The binder, a nanobody, covers a surface of strands, loops and a short helical stretch on a retropepsin-like aspartic protease from Brevundimonas. Nothing here has been made or tested: structures and binding effects are all computed.

Target: MGPEIWVSGPIIQIGMSGPGEASESLEALIDTGASTICIDRRVALRLGLQSVDQTTMEVADGSRIPSTIYAARVTIPELGFNDWERVAAIEMEHPSNRVLLGRSFLRHFITSYNGRDARFHYHRLGPPIYEDWDG

Starting binder: QVQLQESGGGLVQAGGSLRLSCAASGRTSSINDMAWFRQTPGKEREFVAAISSSDGSTLYADSVKGRLTISRGNAKNTVSLQMNVLKPDDTAVYYCAADTWDGGKGDTYWGQGTQVTVSS

Structure prediction before any mutation:
């Protein structure tokens, strides 16, 4: 099992970039209620992200709208994470609002929350990347 | 601290196939994932496909789904891109990339690129 990591609260700083030179530093919320990583669609446009899937999402009035899933590089220094991930674009009320780090991200960890000190503990499942890629 | 070398590019007729390979050397234990990108002159690099080193999960751009397959290569520390049903629009320089985490720092390393040309 990988190293133990402690992070205060559910808010964490992440980096996000696409295939080009553009990158952004974003606040992200750890959110077990979300199935995937969610970003504001304007972030996807600014970073020039490449689409990898299409889906529909139900909005508050019951209607369904198209939503695009993108590939984005997600870097999280506190967690030693630097990987390409699926991110779903949603229309957020404020474009600077937090990224949601949902269950597709959390699948990499056993996560526990200590309510006494309001700290999350992350234990990475599986080893850090290889000494030997095929080994 | 990671070096990447692509191979397998060339000229192919539309509808044909190629297999690209990327060999990693150096601090390969630091690699979190490997990916393929492509670039045509005058345009920004495009994401093509990625494979996670932790669980082998894959991710493909819409434009290549069902035609291109990223996988672990047969040789040590390699990844490959099987390219089928090639179209002239697939003509590009293809780059291998590795995202790393080492010494508390994340980096991305790039290969030199290999040309793929698909004639109509």

Numbering is sequential, not by an antibody scheme. Edited residues belong to the binder, and their partners to the target. Each trial modifies the incumbent, the best design so far.

## Trial 1

Q: Is A35T+T108D predicted to bind more tightly or loosely than the incumbent?

A: More loosely. CDR1 position 35 only grazes Trp84 either way. In CDR3, Asp108 replaces threonine's hydrogen bond and packing against Arg73 with a salt bridge. The binder's Leu59 and Asp99 also lose some packing, which may outweigh the new charge pair.

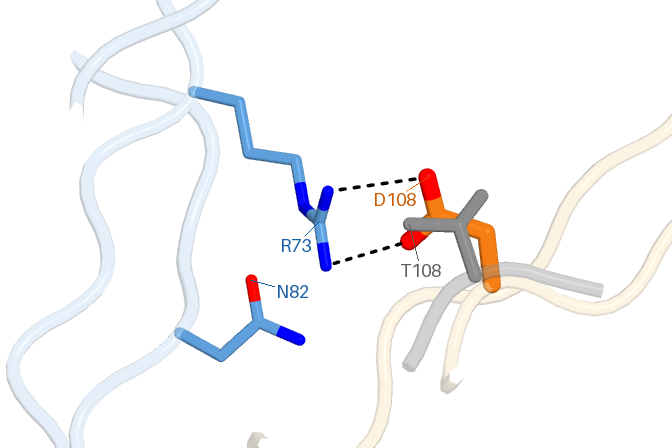
T108D near Arg73 and Asn82, with the old side chain gray, the new one orange and target residues blue. Each close-up shows one of several predicted models, with close polar atoms joined by dashes; a bond that most other predictions lack is treated as absent in the text.

## Trial 2

Q: Suppose D99R+G106A is present. Does predicted binding suffer?

A: Yes, greatly, and no reliable pose emerges. In CDR3, Asp99 pairs with Arg73 and hydrogen-bonds to Trp84, while Gly106 skims Asn82. Arginine facing arginine plausibly repels, though alanine may contribute.

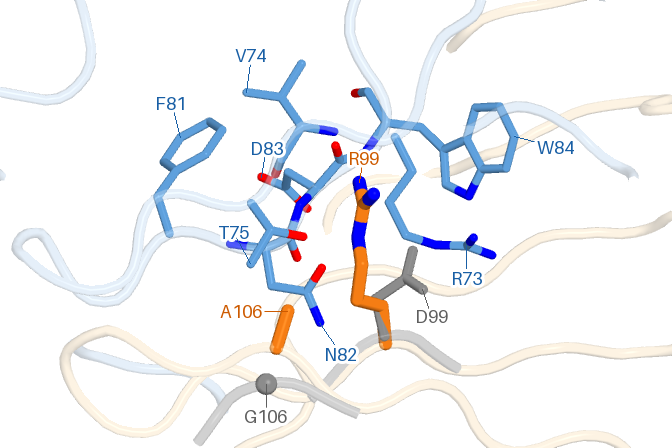
D99R+G106A overlaid on the incumbent's pose, near Arg73, Asn82 and Trp84.

## Trial 3

Q: My colleague expects T100S to weaken binding. Does the prediction agree?

A: Yes, it binds more weakly. This CDR3 position keeps its backbone hydrogen bond to Asn82, so the contacts do not explain the loss.

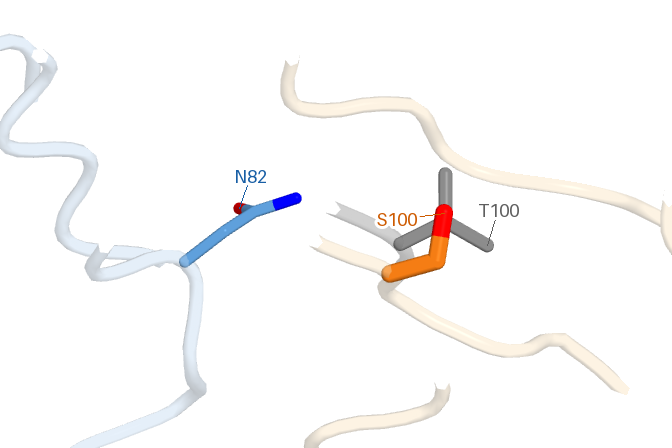
T100S beside Asn82.

## Trial 4

Q: Does S54H+D107F tighten or loosen predicted binding?

A: It loosens it greatly, leaving the pose uncertain. Ser54 in CDR2 brushes His108, and the backbone of Asp107 in CDR3 hydrogen-bonds to Asn82. Either added ring might be hard to accommodate.

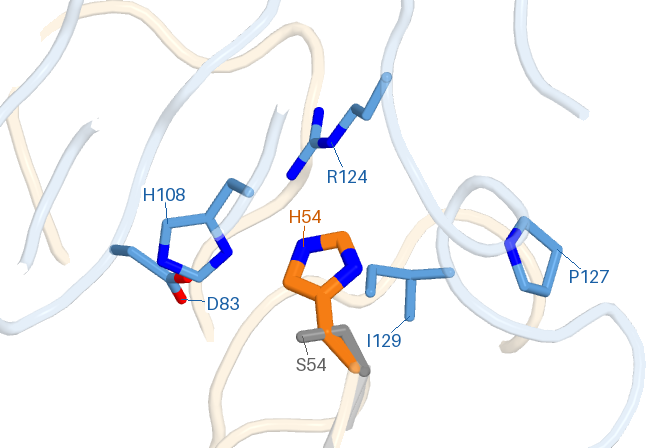
S54H overlaid on the incumbent's pose, near His108 and Arg124.

## Trial 5

Q: With S30M+L59K, is the modelled binder poorer?

A: Yes, far poorer, with no dependable pose. Ser30 in CDR1 has no stable partner, whereas Leu59 in CDR2 lies against Val52, Ala71, Trp84, Glu85 and Arg86. A charge on this partly nonpolar patch is the likelier culprit.

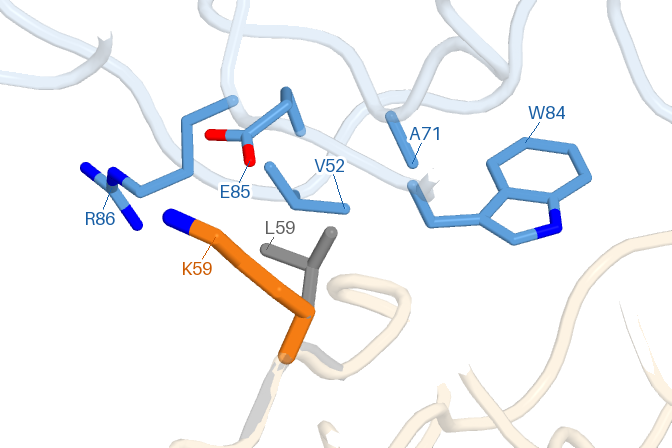
L59K overlaid on the incumbent's pose, near Val52, Trp84 and Arg86.

## Trial 6

Q: Is it true that S53G+D99E lowers predicted affinity?

A: No, it is comparable. Glu99 preserves the Arg73 salt bridge and Trp84 hydrogen bond, adding packing on Trp84. CDR2 position 53 loosens its contact with Trp133, while the binder's Ser54 gains a hydrogen bond to His108. These changes may cancel; the incumbent stays.

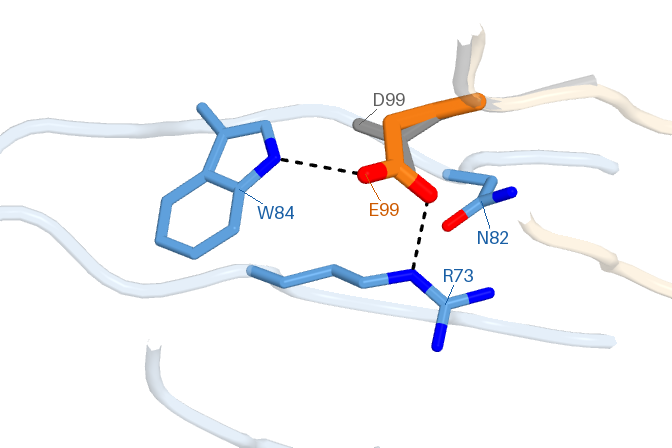
D99E with Arg73, Asn82 and Trp84.

## Trial 7

Q: Is D33W+S57Q a tighter or looser binder in the model?

A: Far looser, without a trustworthy pose. Asp33 in CDR1 sits against Asp83 and hydrogen-bonds to the Trp84 backbone; Ser57 in CDR2 grazes Arg107. Tryptophan may be too bulky here, though neither edit is isolated.

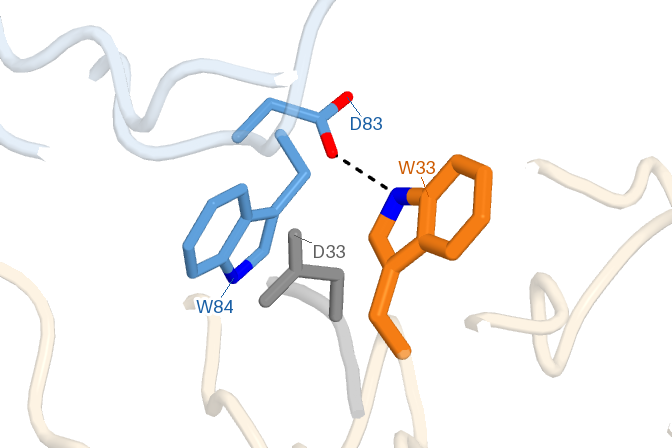
D33W beside Asp83 and Trp84.

## Trial 8

Q: Suppose D33Q is made alone. Is predicted binding poorer?

A: No, better. Glutamine keeps the hydrogen bond to the Trp84 backbone, packs against that residue and removes a negative charge beside Asp83, probably easing repulsion. The binder's Asn32 now hydrogen-bonds to Asp83, although its Asp99 comes near that acid. D33Q is carried forward.

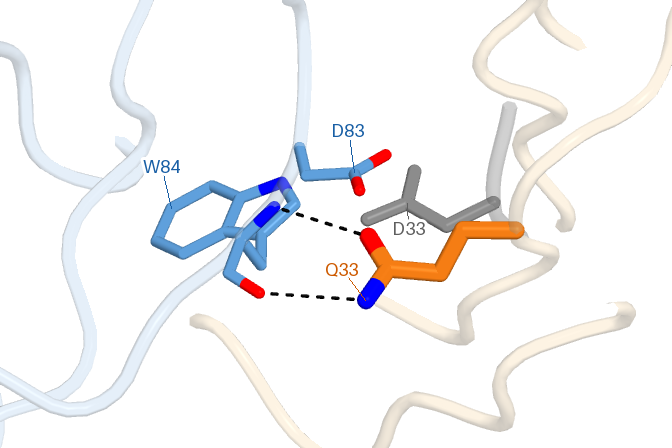
D33Q beside Asp83 and Trp84.

## Trial 9

Q: Would a colleague be right to predict weaker binding for D55M+W101L?

A: Yes, much weaker. In CDR2, Met55 trades the Arg107 salt bridge for contact with His108. In CDR3, Leu101 still touches Gly80 and Phe81 but loses tryptophan's reach to Trp6 and Arg124 and its hydrogen bonds to the Leu79 and Gly80 backbone. The pose shifts, and either loss could be responsible.

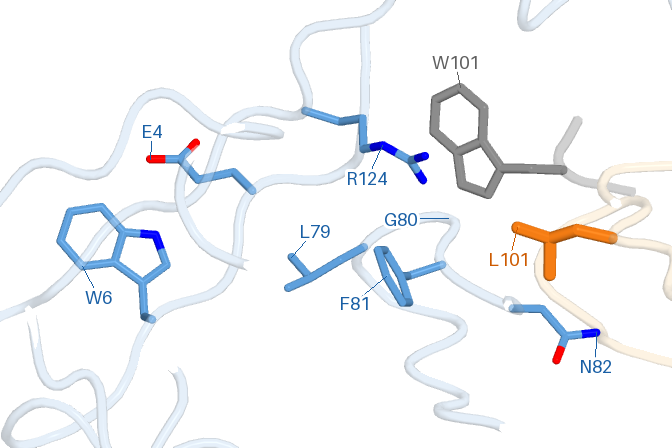
W101L near Trp6, Gly80, Phe81 and Arg124.

## Trial 10

Q: Does D107Y make computed binding tighter or looser?

A: Looser. The backbone hydrogen bond to Asn82 survives, but the ring finds no partner. Contacts change elsewhere, including loss of the binder's Asn32 bond to Asp83, so the cost may be indirect.

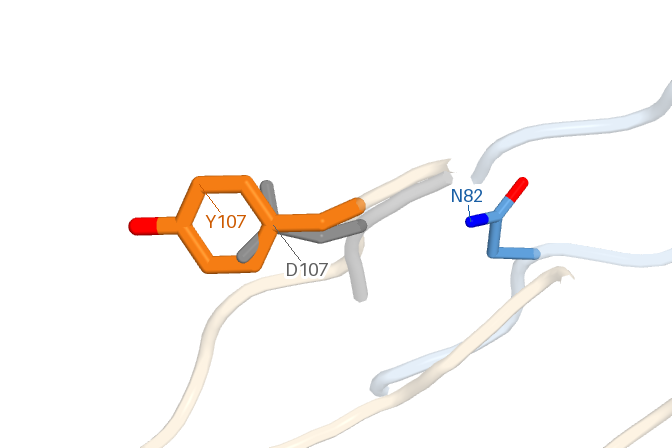
D107Y beside Asn82.

## Trial 11

Q: If G106Q is present, does predicted affinity fall?

A: Yes, sharply. Glutamine hydrogen-bonds to and packs against Asn82, which glycine only skims, but the pose moves and contacts with the target's Asp83, Gly20 and Val52 are lost. The loop may need glycine's smallness or flexibility.

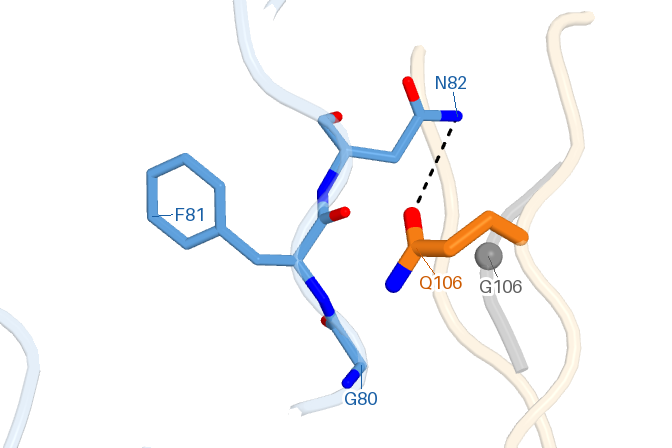
G106Q near Gly80, Phe81 and Asn82.

## Trial 12

Q: My colleague thinks S53W+D99L binds more poorly. Does the model agree?

A: No, it binds more strongly. Trp53 touches Trp133, as serine does. Leu99 gives up the Arg73 salt bridge but lies against Arg73, Asn82, Asp83 and Trp84, in a shifted pose. Broader packing and one less acid near Asp83 plausibly help, though neither edit can take sole credit. Both are carried forward.

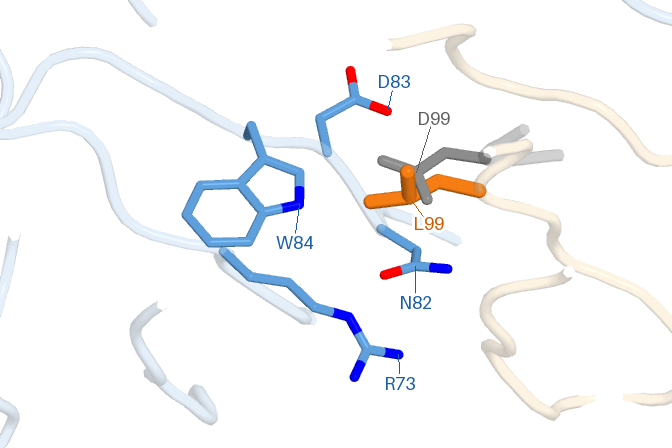
D99L among Arg73, Asn82, Asp83 and Trp84.

## Trial 13

Q: Is G106K+D107E expected to bind more tightly or loosely?

A: Far more loosely, with no convincing pose. In the incumbent, these CDR3 residues hydrogen-bond through their backbones to Arg73 and Asn82, respectively. Losing glycine may again disturb the loop, and lysine could also repel Arg73.

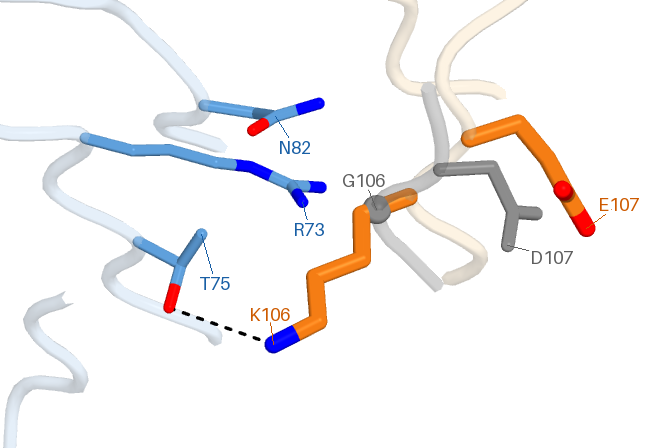
G106K+D107E near Arg73, Thr75 and Asn82.

## Trial 14

Q: Suppose N32S+L99I is introduced. Does modelled binding worsen?

A: No, it is about as good. CDR1 position 32 switches its hydrogen bond from the Gly80 backbone to Asp83. Ile99 keeps Asn82 and Trp84 but no longer packs on Arg73 or Asp83. New bonds elsewhere may compensate; the incumbent stays.

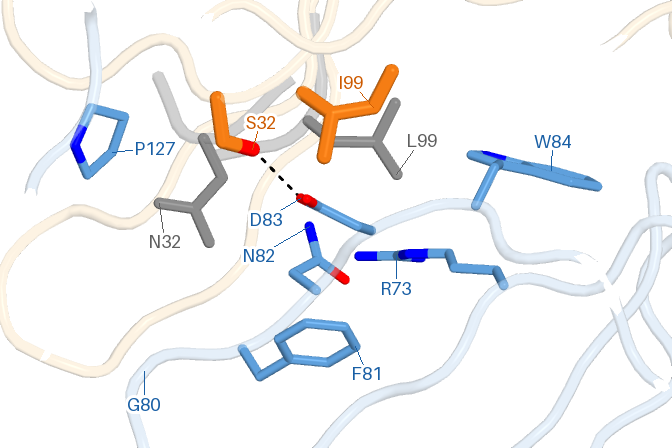
N32S+L99I near Gly80, Asn82, Asp83 and Trp84.

## Trial 15

Q: Is it true that S29N+S57Y weakens predicted binding?

A: No, binding is comparable. CDR1 position 29 loses a glancing contact with Trp133. Tyr57 replaces serine's hydrogen bond to Arg107 with packing against it, apparently an even exchange. Neither edit is kept.

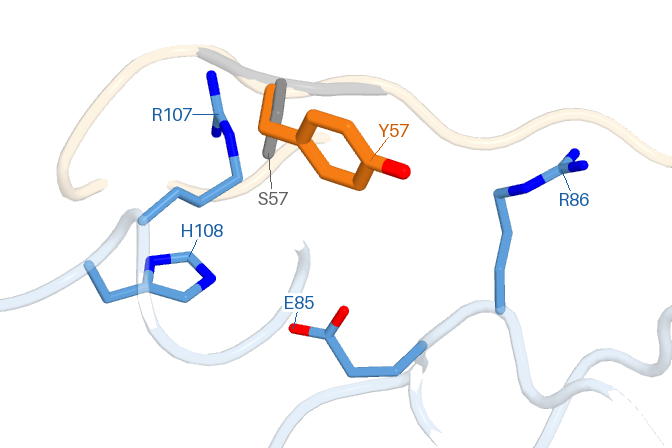
S57Y near Arg107 and His108.

## Trial 16

Q: Does L59W tighten or loosen predicted binding?

A: It tightens it. Tryptophan retains leucine's contacts with Trp84, Glu85 and Arg86, reaches Ala71 and hydrogen-bonds to the Trp84 backbone. It leaves Val52, which the binder's Ala61 now covers. A broad ring with a hydrogen-bond donor seems to suit this patch, and L59W is kept.

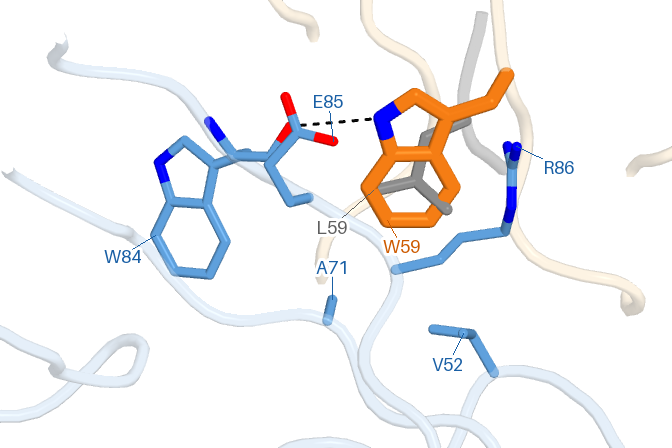
L59W among Val52, Ala71, Trp84, Glu85 and Arg86.

## What the predictions favor

The best design carries D33Q+S53W+L59W+D99L. It has a confidently modelled interface and is predicted to bind far better than the start.

Final binder: QVQLQESGGGLVQAGGSLRLSCAASGRTSSINQMAWFRQTPGKEREFVAAISWSDGSTWYADSVKGRLTISRGNAKNTVSLQMNVLKPDDTAVYYCAALTWDGGKGDTYWGQGTQVTVSS

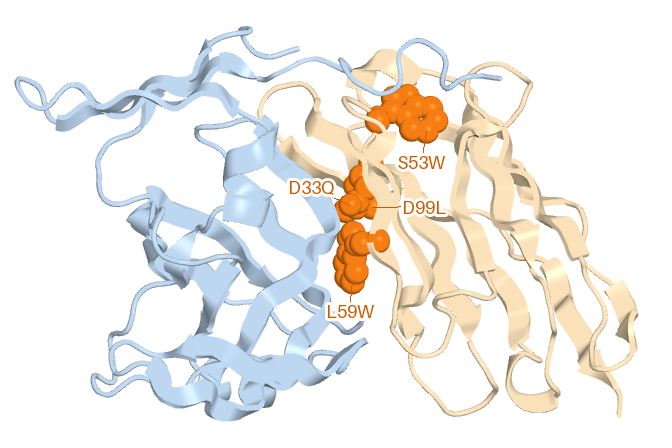
The final complex, target pale blue and binder pale orange, with side chains that differ from the start as orange spheres.

The interface centers on the target's Asn82, Asp83 and Trp84. Around Trp84, the predictions favor neutral, hydrogen-bonding glutamine at binder position 33, tryptophan at 59 and an aliphatic side chain at 99, alongside framework Phe37 and Phe47. Trp53 arrives with Leu99 but has no steady final contact, so its value is uncertain.

In CDR3, the predictions favor keeping Thr100, Gly106 and Asp107, whose backbones bond to the target's Asn82 and Arg73, and probably Trp101 against its Pro77 and Gly80. The binder's Asp55 and Ser57 offer polar partners to the target's His108 and Arg107, though position 57 appears to tolerate tyrosine.

The predictions argue against an acid close to the target's Asp83, a long side chain at binder position 106 and an aromatic ring at 107. Positive charge at 59 or 99 and tryptophan at 33 also look risky, though each is seen only in a paired edit.